# Minibinder variants against DNA polymerase III subunit chi

The target is DNA polymerase III subunit chi from Neptunomonas.

Target sequence: MPQADFYILPSADEDSRYQFLGKLATRAISAGHWLYIHTDSEHLAERISERLWQSSPESFLANSLPTEKLHAPILIGWQPDHIPNTPDMLVNLSTIFPSQTVEFSRIAEIVIQSDEILALTRGRFKEYQGAGIQPRMHDMRKRSS

Starting minibinder sequence: MTALERFIQEANELLDKFFAVYDKISKEATKENLKGLEELLADVQAAHKKLGEVYKDNLSNKALKKVHIEHAQLQAIIKFKIFKFREALQ

Every structure and binding change described here is a computed prediction, not a measurement.

## Helix 3 and the target loops

Round 1 makes Gln73Tyr in helix 3 of the binder. The glutamine lies against target Trp53 and Leu70 and hydrogen bonds to Ser64, Glu68 and the backbone of Asn63. The binder bearing Gln73Tyr is predicted to fall far short of the starting design, which stays in place. The variant cannot be placed reliably on the target, so its contacts are unknown. A rigid aromatic ring is probably too bulky for this site.

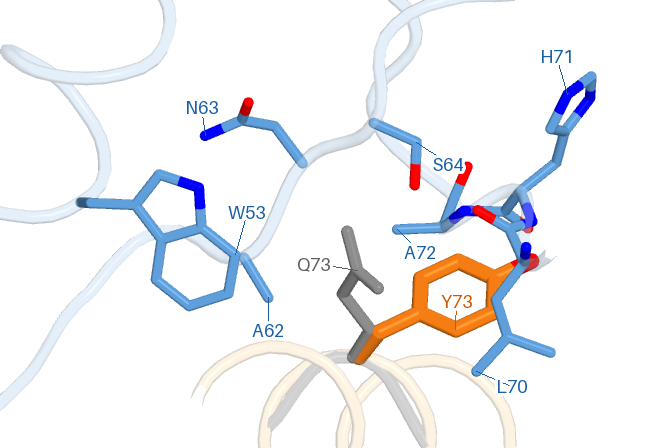
Gln73Tyr laid onto the earlier pose, with the old side chain in gray, the new one in orange, and target residues including Trp53, Asn63, Ser64 and Leu70 in blue. Each close-up shows one of several predicted models, with close polar atoms joined by dashes; the text counts only contacts that most of the models share.

Round 2 tries Ile77Ala, one turn along the helix, where the isoleucine grazes the target loop from Leu70 to Pro73. Grafting it onto the starting design loosens the predicted grip, and it is set aside. Alanine keeps only faint contact with target His71 and Pro73, suggesting that even the isoleucine's light cover of this loop is useful.

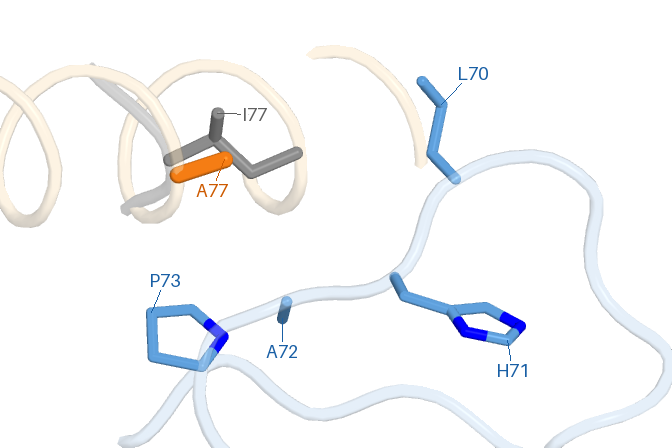
Ile77Ala beside target Leu70, His71, Ala72 and Pro73.

Round 3 makes Phe80Leu, farther along helix 3. The phenylalanine spreads across target Ile29, Gly32, His33, Trp34 and Pro73. Relative to the starting design, the substitution strengthens the modelled association, and this variant becomes the best design so far. Leucine keeps target Gly32, Trp34 and Pro73, while binder Gln73 gains contact with target Ala72 and binder Ala76 with target Pro73. The smaller side chain may let the middle of the helix settle closer, giving up some local contact for a better overall fit.

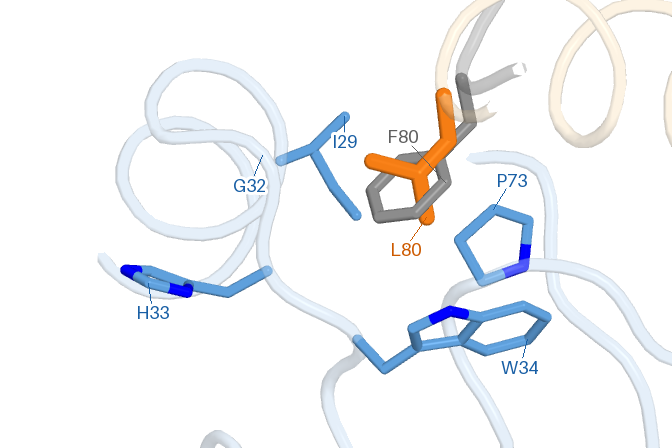
Phe80Leu with target Ile29, Gly32, His33, Trp34 and Pro73.

Round 4 adds Ala76Leu to the Leu80 design, at the helix 3 alanine that now rests on target Pro73. Engineered into the best design so far, it is predicted to loosen binding greatly and is dropped. No dependable arrangement of the complex emerges. The likely reading is that the gap between helix and proline admits a methyl group but not a leucine.

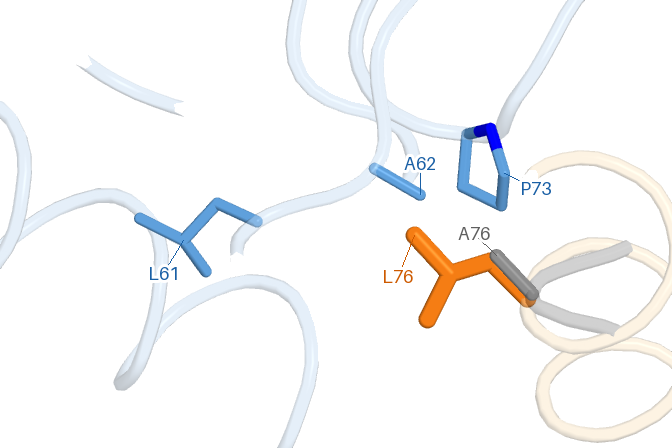
Ala76Leu laid onto the earlier pose, near target Leu61, Ala62 and Pro73.

Round 5 tests Gln73Val. The binder's glutamine now contacts target Trp53, Leu70 and Ala72, with its hydrogen bonds to Asn63, Ser64 and Glu68 intact. The binder bearing valine is predicted to perform about like the best design so far, so glutamine stays. Valine keeps the nonpolar contacts and loses the hydrogen bonds, while binder Ile77 shifts from target Ala72 to Leu70 and Pro73. Burying an amide costs some of what its hydrogen bonds return, which may be why a compact hydrophobic residue can break even.

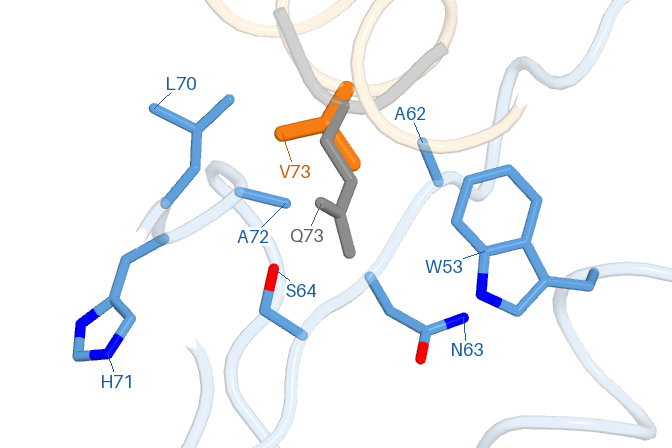
Gln73Val among target residues including Trp53, Asn63, Ser64, Leu70 and Ala72.

Round 6 makes Ala72Phe in the binder's helix 3, where the alanine sits against target Trp53. Grafting it onto the best design so far sharply loosens the predicted grip, and it is discarded. The prediction finds no convincing placement for this variant. Aromatic rings can stack well on tryptophan, but the helix probably passes too close to leave room for one.

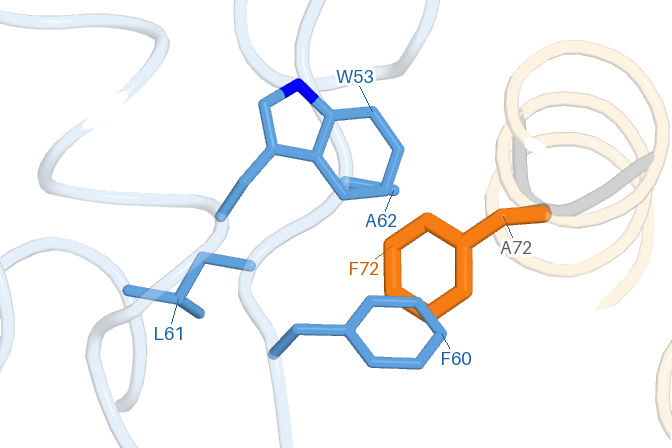
Ala72Phe laid onto the earlier pose, with target Trp53, Phe60, Leu61 and Ala62.

## Helix 1 and the end of helix 3

Round 7 moves to the binder's helix 1 with Phe19Asn, replacing a ring that leans on target Leu70. Relative to the best design so far, this greatly weakens the computed association and is not kept. The binding geometry becomes uncertain. Presumably a short, polar amide cannot supply the hydrophobic cover that the target leucine had from the ring.

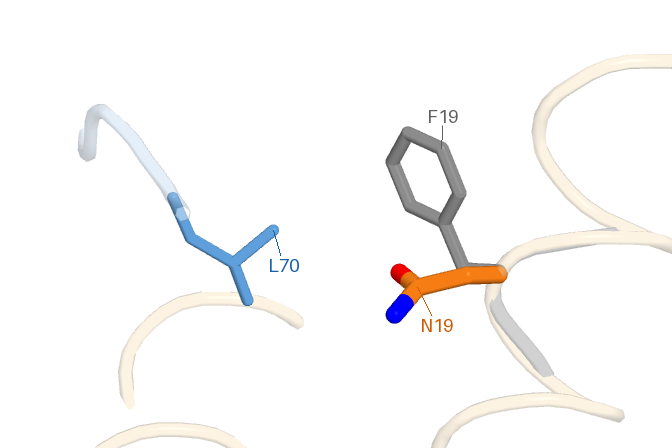
Phe19Asn laid onto the earlier pose, next to target Leu70.

Round 8 makes Lys84Ile near the end of helix 3, where the lysine hydrogen bonds to the backbone of target Gly32. Engineered into the best design so far, it is expected to loosen binding severely, so lysine remains. There is no trustworthy complex to inspect. Isoleucine has neither the reach nor a side-chain donor for that bond, which may be what secures this end of the helix.

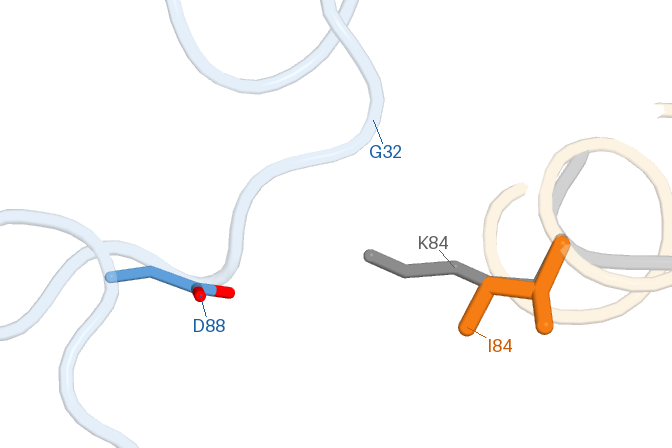
Lys84Ile laid onto the earlier pose, with target Gly32 and Asp88.

## Around target Trp53

Round 9 tries Ala72Gly, removing the binder methyl group that meets target Trp53. The binder bearing it is predicted to outperform the best design so far, and Gly72 is carried forward with Leu80. Glycine only brushes target Trp53, Phe60 and Ala62, so direct contact does not account for the gain. Glycine usually costs a helix some stability, but together with the phenylalanine result, this suggests that clearance matters more here.

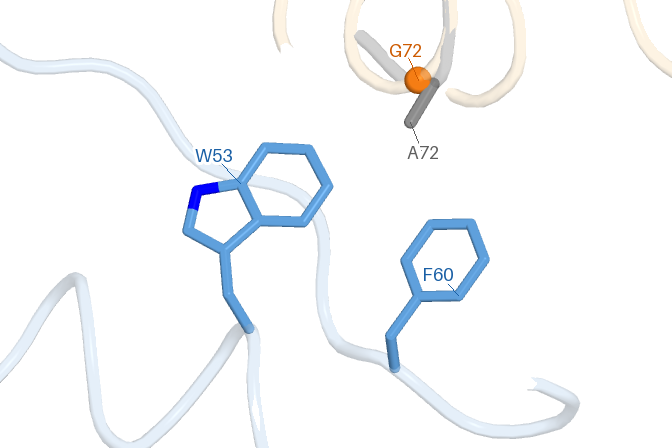
Ala72Gly facing target Trp53 and Phe60.

Round 10 makes Gln73His. Next to the new glycine, the binder's glutamine still touches target Trp53, Leu70 and Ala72 and bonds to Asn63, Ser64 and Glu68. Grafting histidine onto the best design so far loosens the modelled grip drastically, and glutamine is retained. The variant has no well-defined position on the target. Histidine can form hydrogen bonds, but its ring probably matches neither the flexible reach of glutamine nor the compactness of valine.

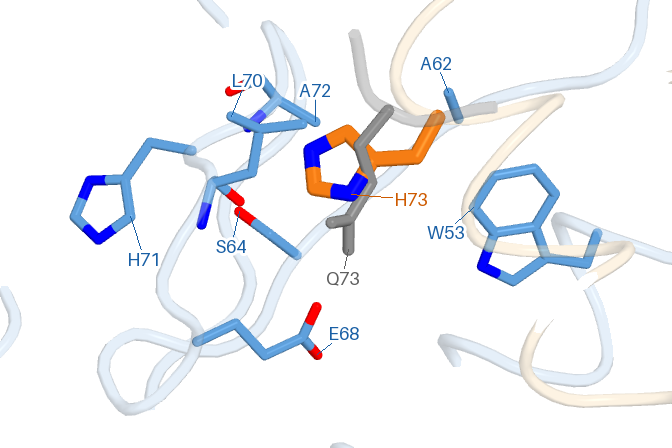
Gln73His with target residues including Trp53, Ser64, Glu68 and Leu70.

Round 11 tests Glu70Met, at a helix 3 glutamate that only skims target Lys69 and Leu70. Relative to the best design so far, the predicted association is much weaker, and the substitution is dropped. The binder adopts a different pose, with the methionine against target Trp53. A new hydrophobic side chain may favor a competing, poorer arrangement, or the lost negative charge may have helped orient the binder near target Lys69.

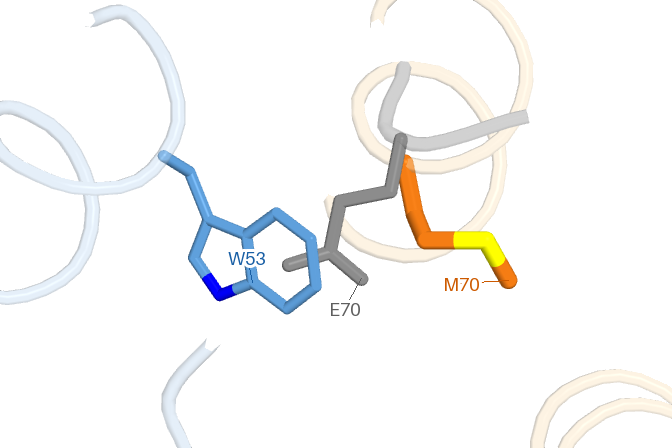
Glu70Met near target Trp53, with the old binder laid onto the new pose.

Round 12 makes Gln73Leu, removing the binder amide that links to target Asn63, Ser64 and Glu68 beside Trp53, Leu70 and Ala72. Engineered into the best design so far, it loosens computed binding by a wide margin and is not adopted. No reliable docking results. Since valine is tolerated without those hydrogen bonds, their loss is unlikely to be the whole story; leucine's longer, forked shape probably fits poorly.

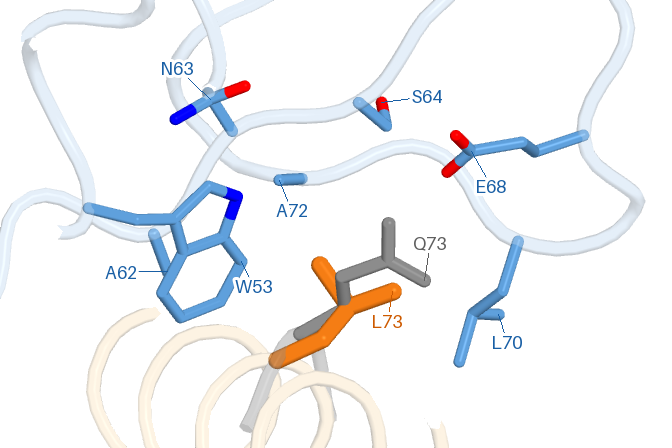
Gln73Leu with target residues including Trp53, Asn63, Ser64, Glu68 and Leu70.

## Along the target loop from Glu68 to Pro73

Round 13 tries Phe19Ile in helix 1, where the binder's ring covers target Leu70. The binder bearing it outperforms the best design so far in the prediction, so Ile19 joins Gly72 and Leu80. Isoleucine contacts the same leucine, and the contacts alone do not explain the improvement. Set beside the asparagine result, it suggests that the position needs hydrophobic character and that a branched aliphatic group fits more easily than a ring.

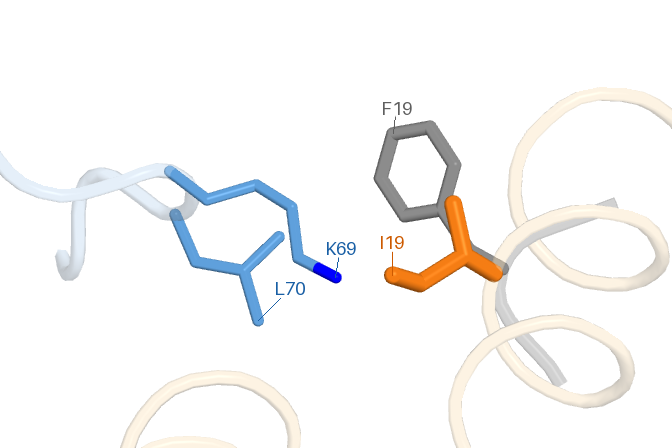
Phe19Ile beside target Lys69 and Leu70.

Round 14 makes Gln73Ile on this new background. The binder's glutamine is still nestled among target Trp53, Leu70 and Ala72 and bonded to Asn63, Ser64 and Glu68. Grafting isoleucine onto the best design so far greatly loosens the predicted grip, so glutamine stays. Isoleucine keeps the nonpolar partners but presses on target Asn63 and Ser64 without hydrogen bonding, and binder Ile77 loses target Ala72. Its extra carbon relative to valine may crowd those polar groups, though valine is tested only before the changes at binder positions 19 and 72.

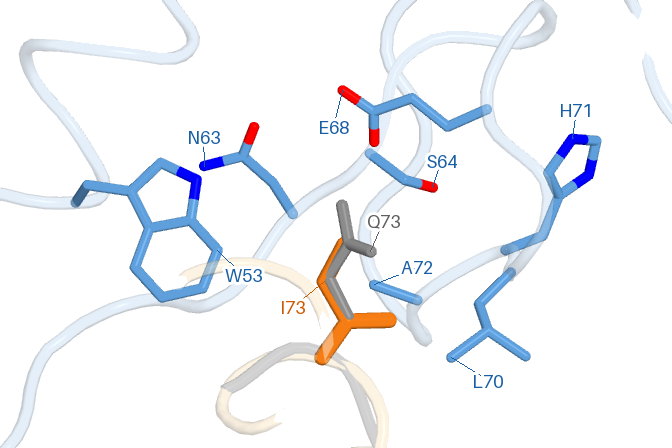
Gln73Ile among target residues including Trp53, Asn63, Ser64, Leu70 and Ala72.

Round 15 tests Asp16Glu, at a helix 1 aspartate that forms a salt bridge with target Lys69. Relative to the best design so far, it leaves the modelled association essentially unaltered, and aspartate is kept. Glutamate makes the same salt bridge. The flexible lysine can probably meet a carboxylate at either length.

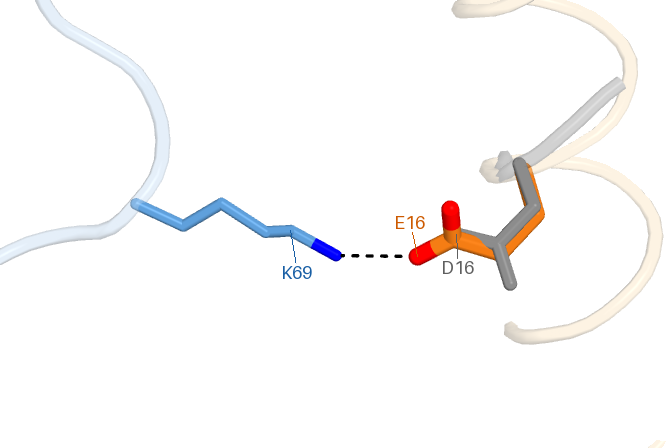
Asp16Glu opposite target Lys69.

Round 16 makes Ile77Phe in helix 3, where the isoleucine now lies against target His71 and Ala72. Engineered into the best design so far, it is predicted to loosen binding severely and is discarded. The binder's placement is too uncertain to assign contacts. With alanine also unfavorable, this site appears to want a medium-sized side chain that reaches the loop without pushing it away.

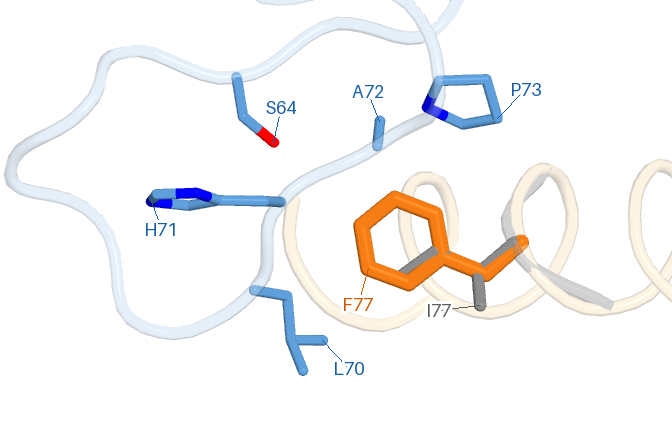
Ile77Phe laid onto the earlier pose, with target Ser64, Leu70, His71, Ala72 and Pro73.

Round 17 tries Ile69Lys, replacing a helix 3 isoleucine that contacts target Trp53. The binder bearing it is expected to perform much like the best design so far, which keeps its isoleucine. The lysine still lies along the tryptophan and adds a salt bridge to target Glu68. That bridge brings no clear gain, perhaps because the cost of desolvating and ordering a long, charged side chain offsets it.

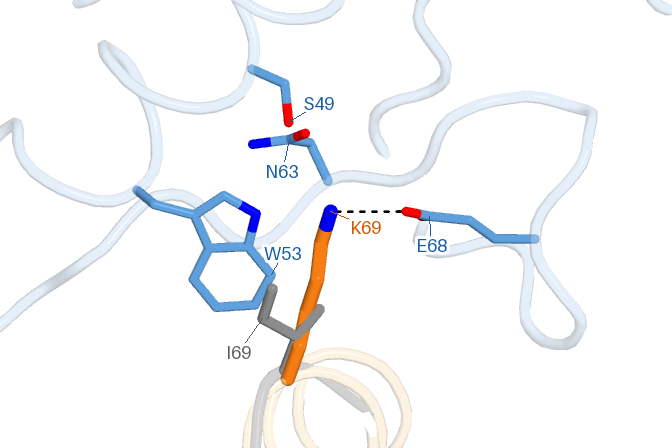
Ile69Lys with target Ser49, Trp53, Asn63 and Glu68.

Round 18 repeats Gln73Tyr, now in a binder carrying Ile19, Gly72 and Leu80. The glutamine again touches target Trp53, Leu70 and Ala72 and hydrogen bonds to Asn63, Ser64 and Glu68. Grafting tyrosine onto the best design so far makes the computed grip far looser, and it is dropped. As in round 1, no credible complex forms in the model, so the intervening substitutions apparently open no room for a ring.

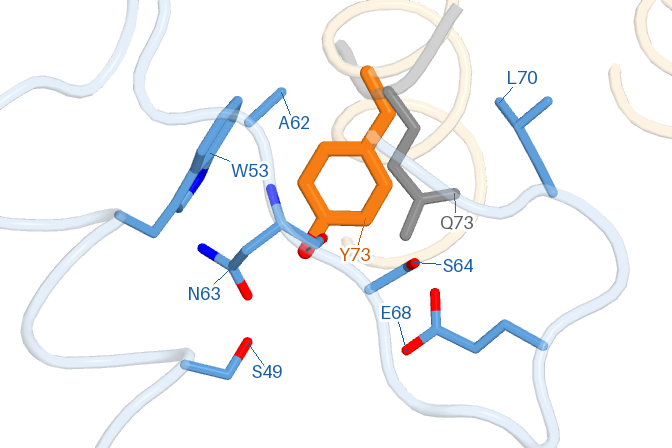
Gln73Tyr with target residues including Trp53, Asn63, Ser64, Glu68 and Leu70.

Round 19 makes Leu15Phe, at a helix 1 leucine in glancing contact with target Lys69 and Leu70. Relative to the best design so far, it weakens the predicted association, and leucine stays. The new ring and binder Ile77 both gain contact with target Leu70, but binder Ile19 loses it, and the salt bridge from binder Asp16 to target Lys69 breaks. The ring seems to displace interactions worth more than those it adds.

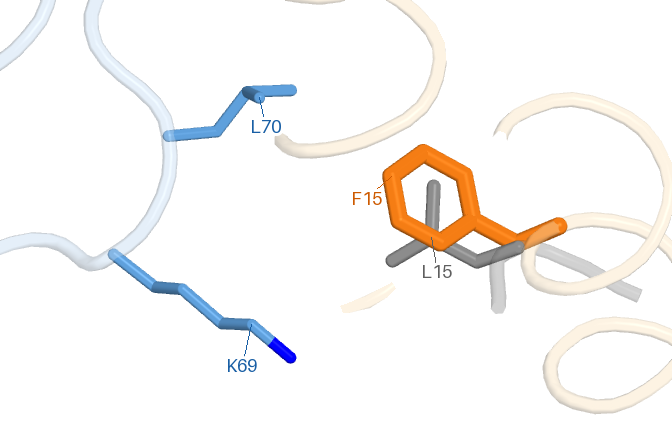
Leu15Phe beside target Lys69 and Leu70.

## The whole interface

The best design overall comes from round 13 and carries Phe19Ile, Ala72Gly and Phe80Leu. It is predicted to bind far better than the starting design, and its interface is modelled with confidence.

Final sequence: MTALERFIQEANELLDKFIAVYDKISKEATKENLKGLEELLADVQAAHKKLGEVYKDNLSNKALKKVHIEHGQLQAIIKLKIFKFREALQ

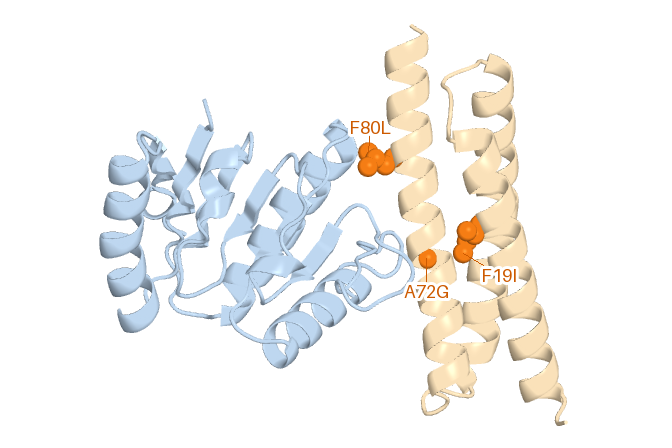
The final complex, with the target in pale blue, the binder in pale orange, and the side chains that differ from the start as orange spheres.

The predictions favor a binder whose helix 3 lies close against the target. That means very small residues at binder positions 72 and 76, with glycine opposite target Trp53 and alanine on target Pro73. It also means medium aliphatic residues at 77 and 80, with isoleucine on target His71 and Ala72, and leucine on Gly32, Trp34 and Pro73. Binder position 73 is selective: glutamine bonds to target Asn63, Ser64 and Glu68, and of the replacements tried only valine matches it. Binder Lys84 is worth keeping for its bond to the target Gly32 backbone. Binder His48 meets target Phe60, and binder Phe83 meets target Ala31 and Gly32, but neither position is varied.

On helix 1, the predictions favor a hydrophobic residue at 19, preferably isoleucine, against target Leu70, and accept either acid at 16 opposite target Lys69. Binder position 69 on helix 3 has similar latitude, taking isoleucine or lysine along target Trp53. The binder substitutions they disfavor are added bulk at 15, 72, 76 or 77, alanine at 77, rings or the larger aliphatic residues at 73, asparagine at 19, methionine at 70 and isoleucine at 84.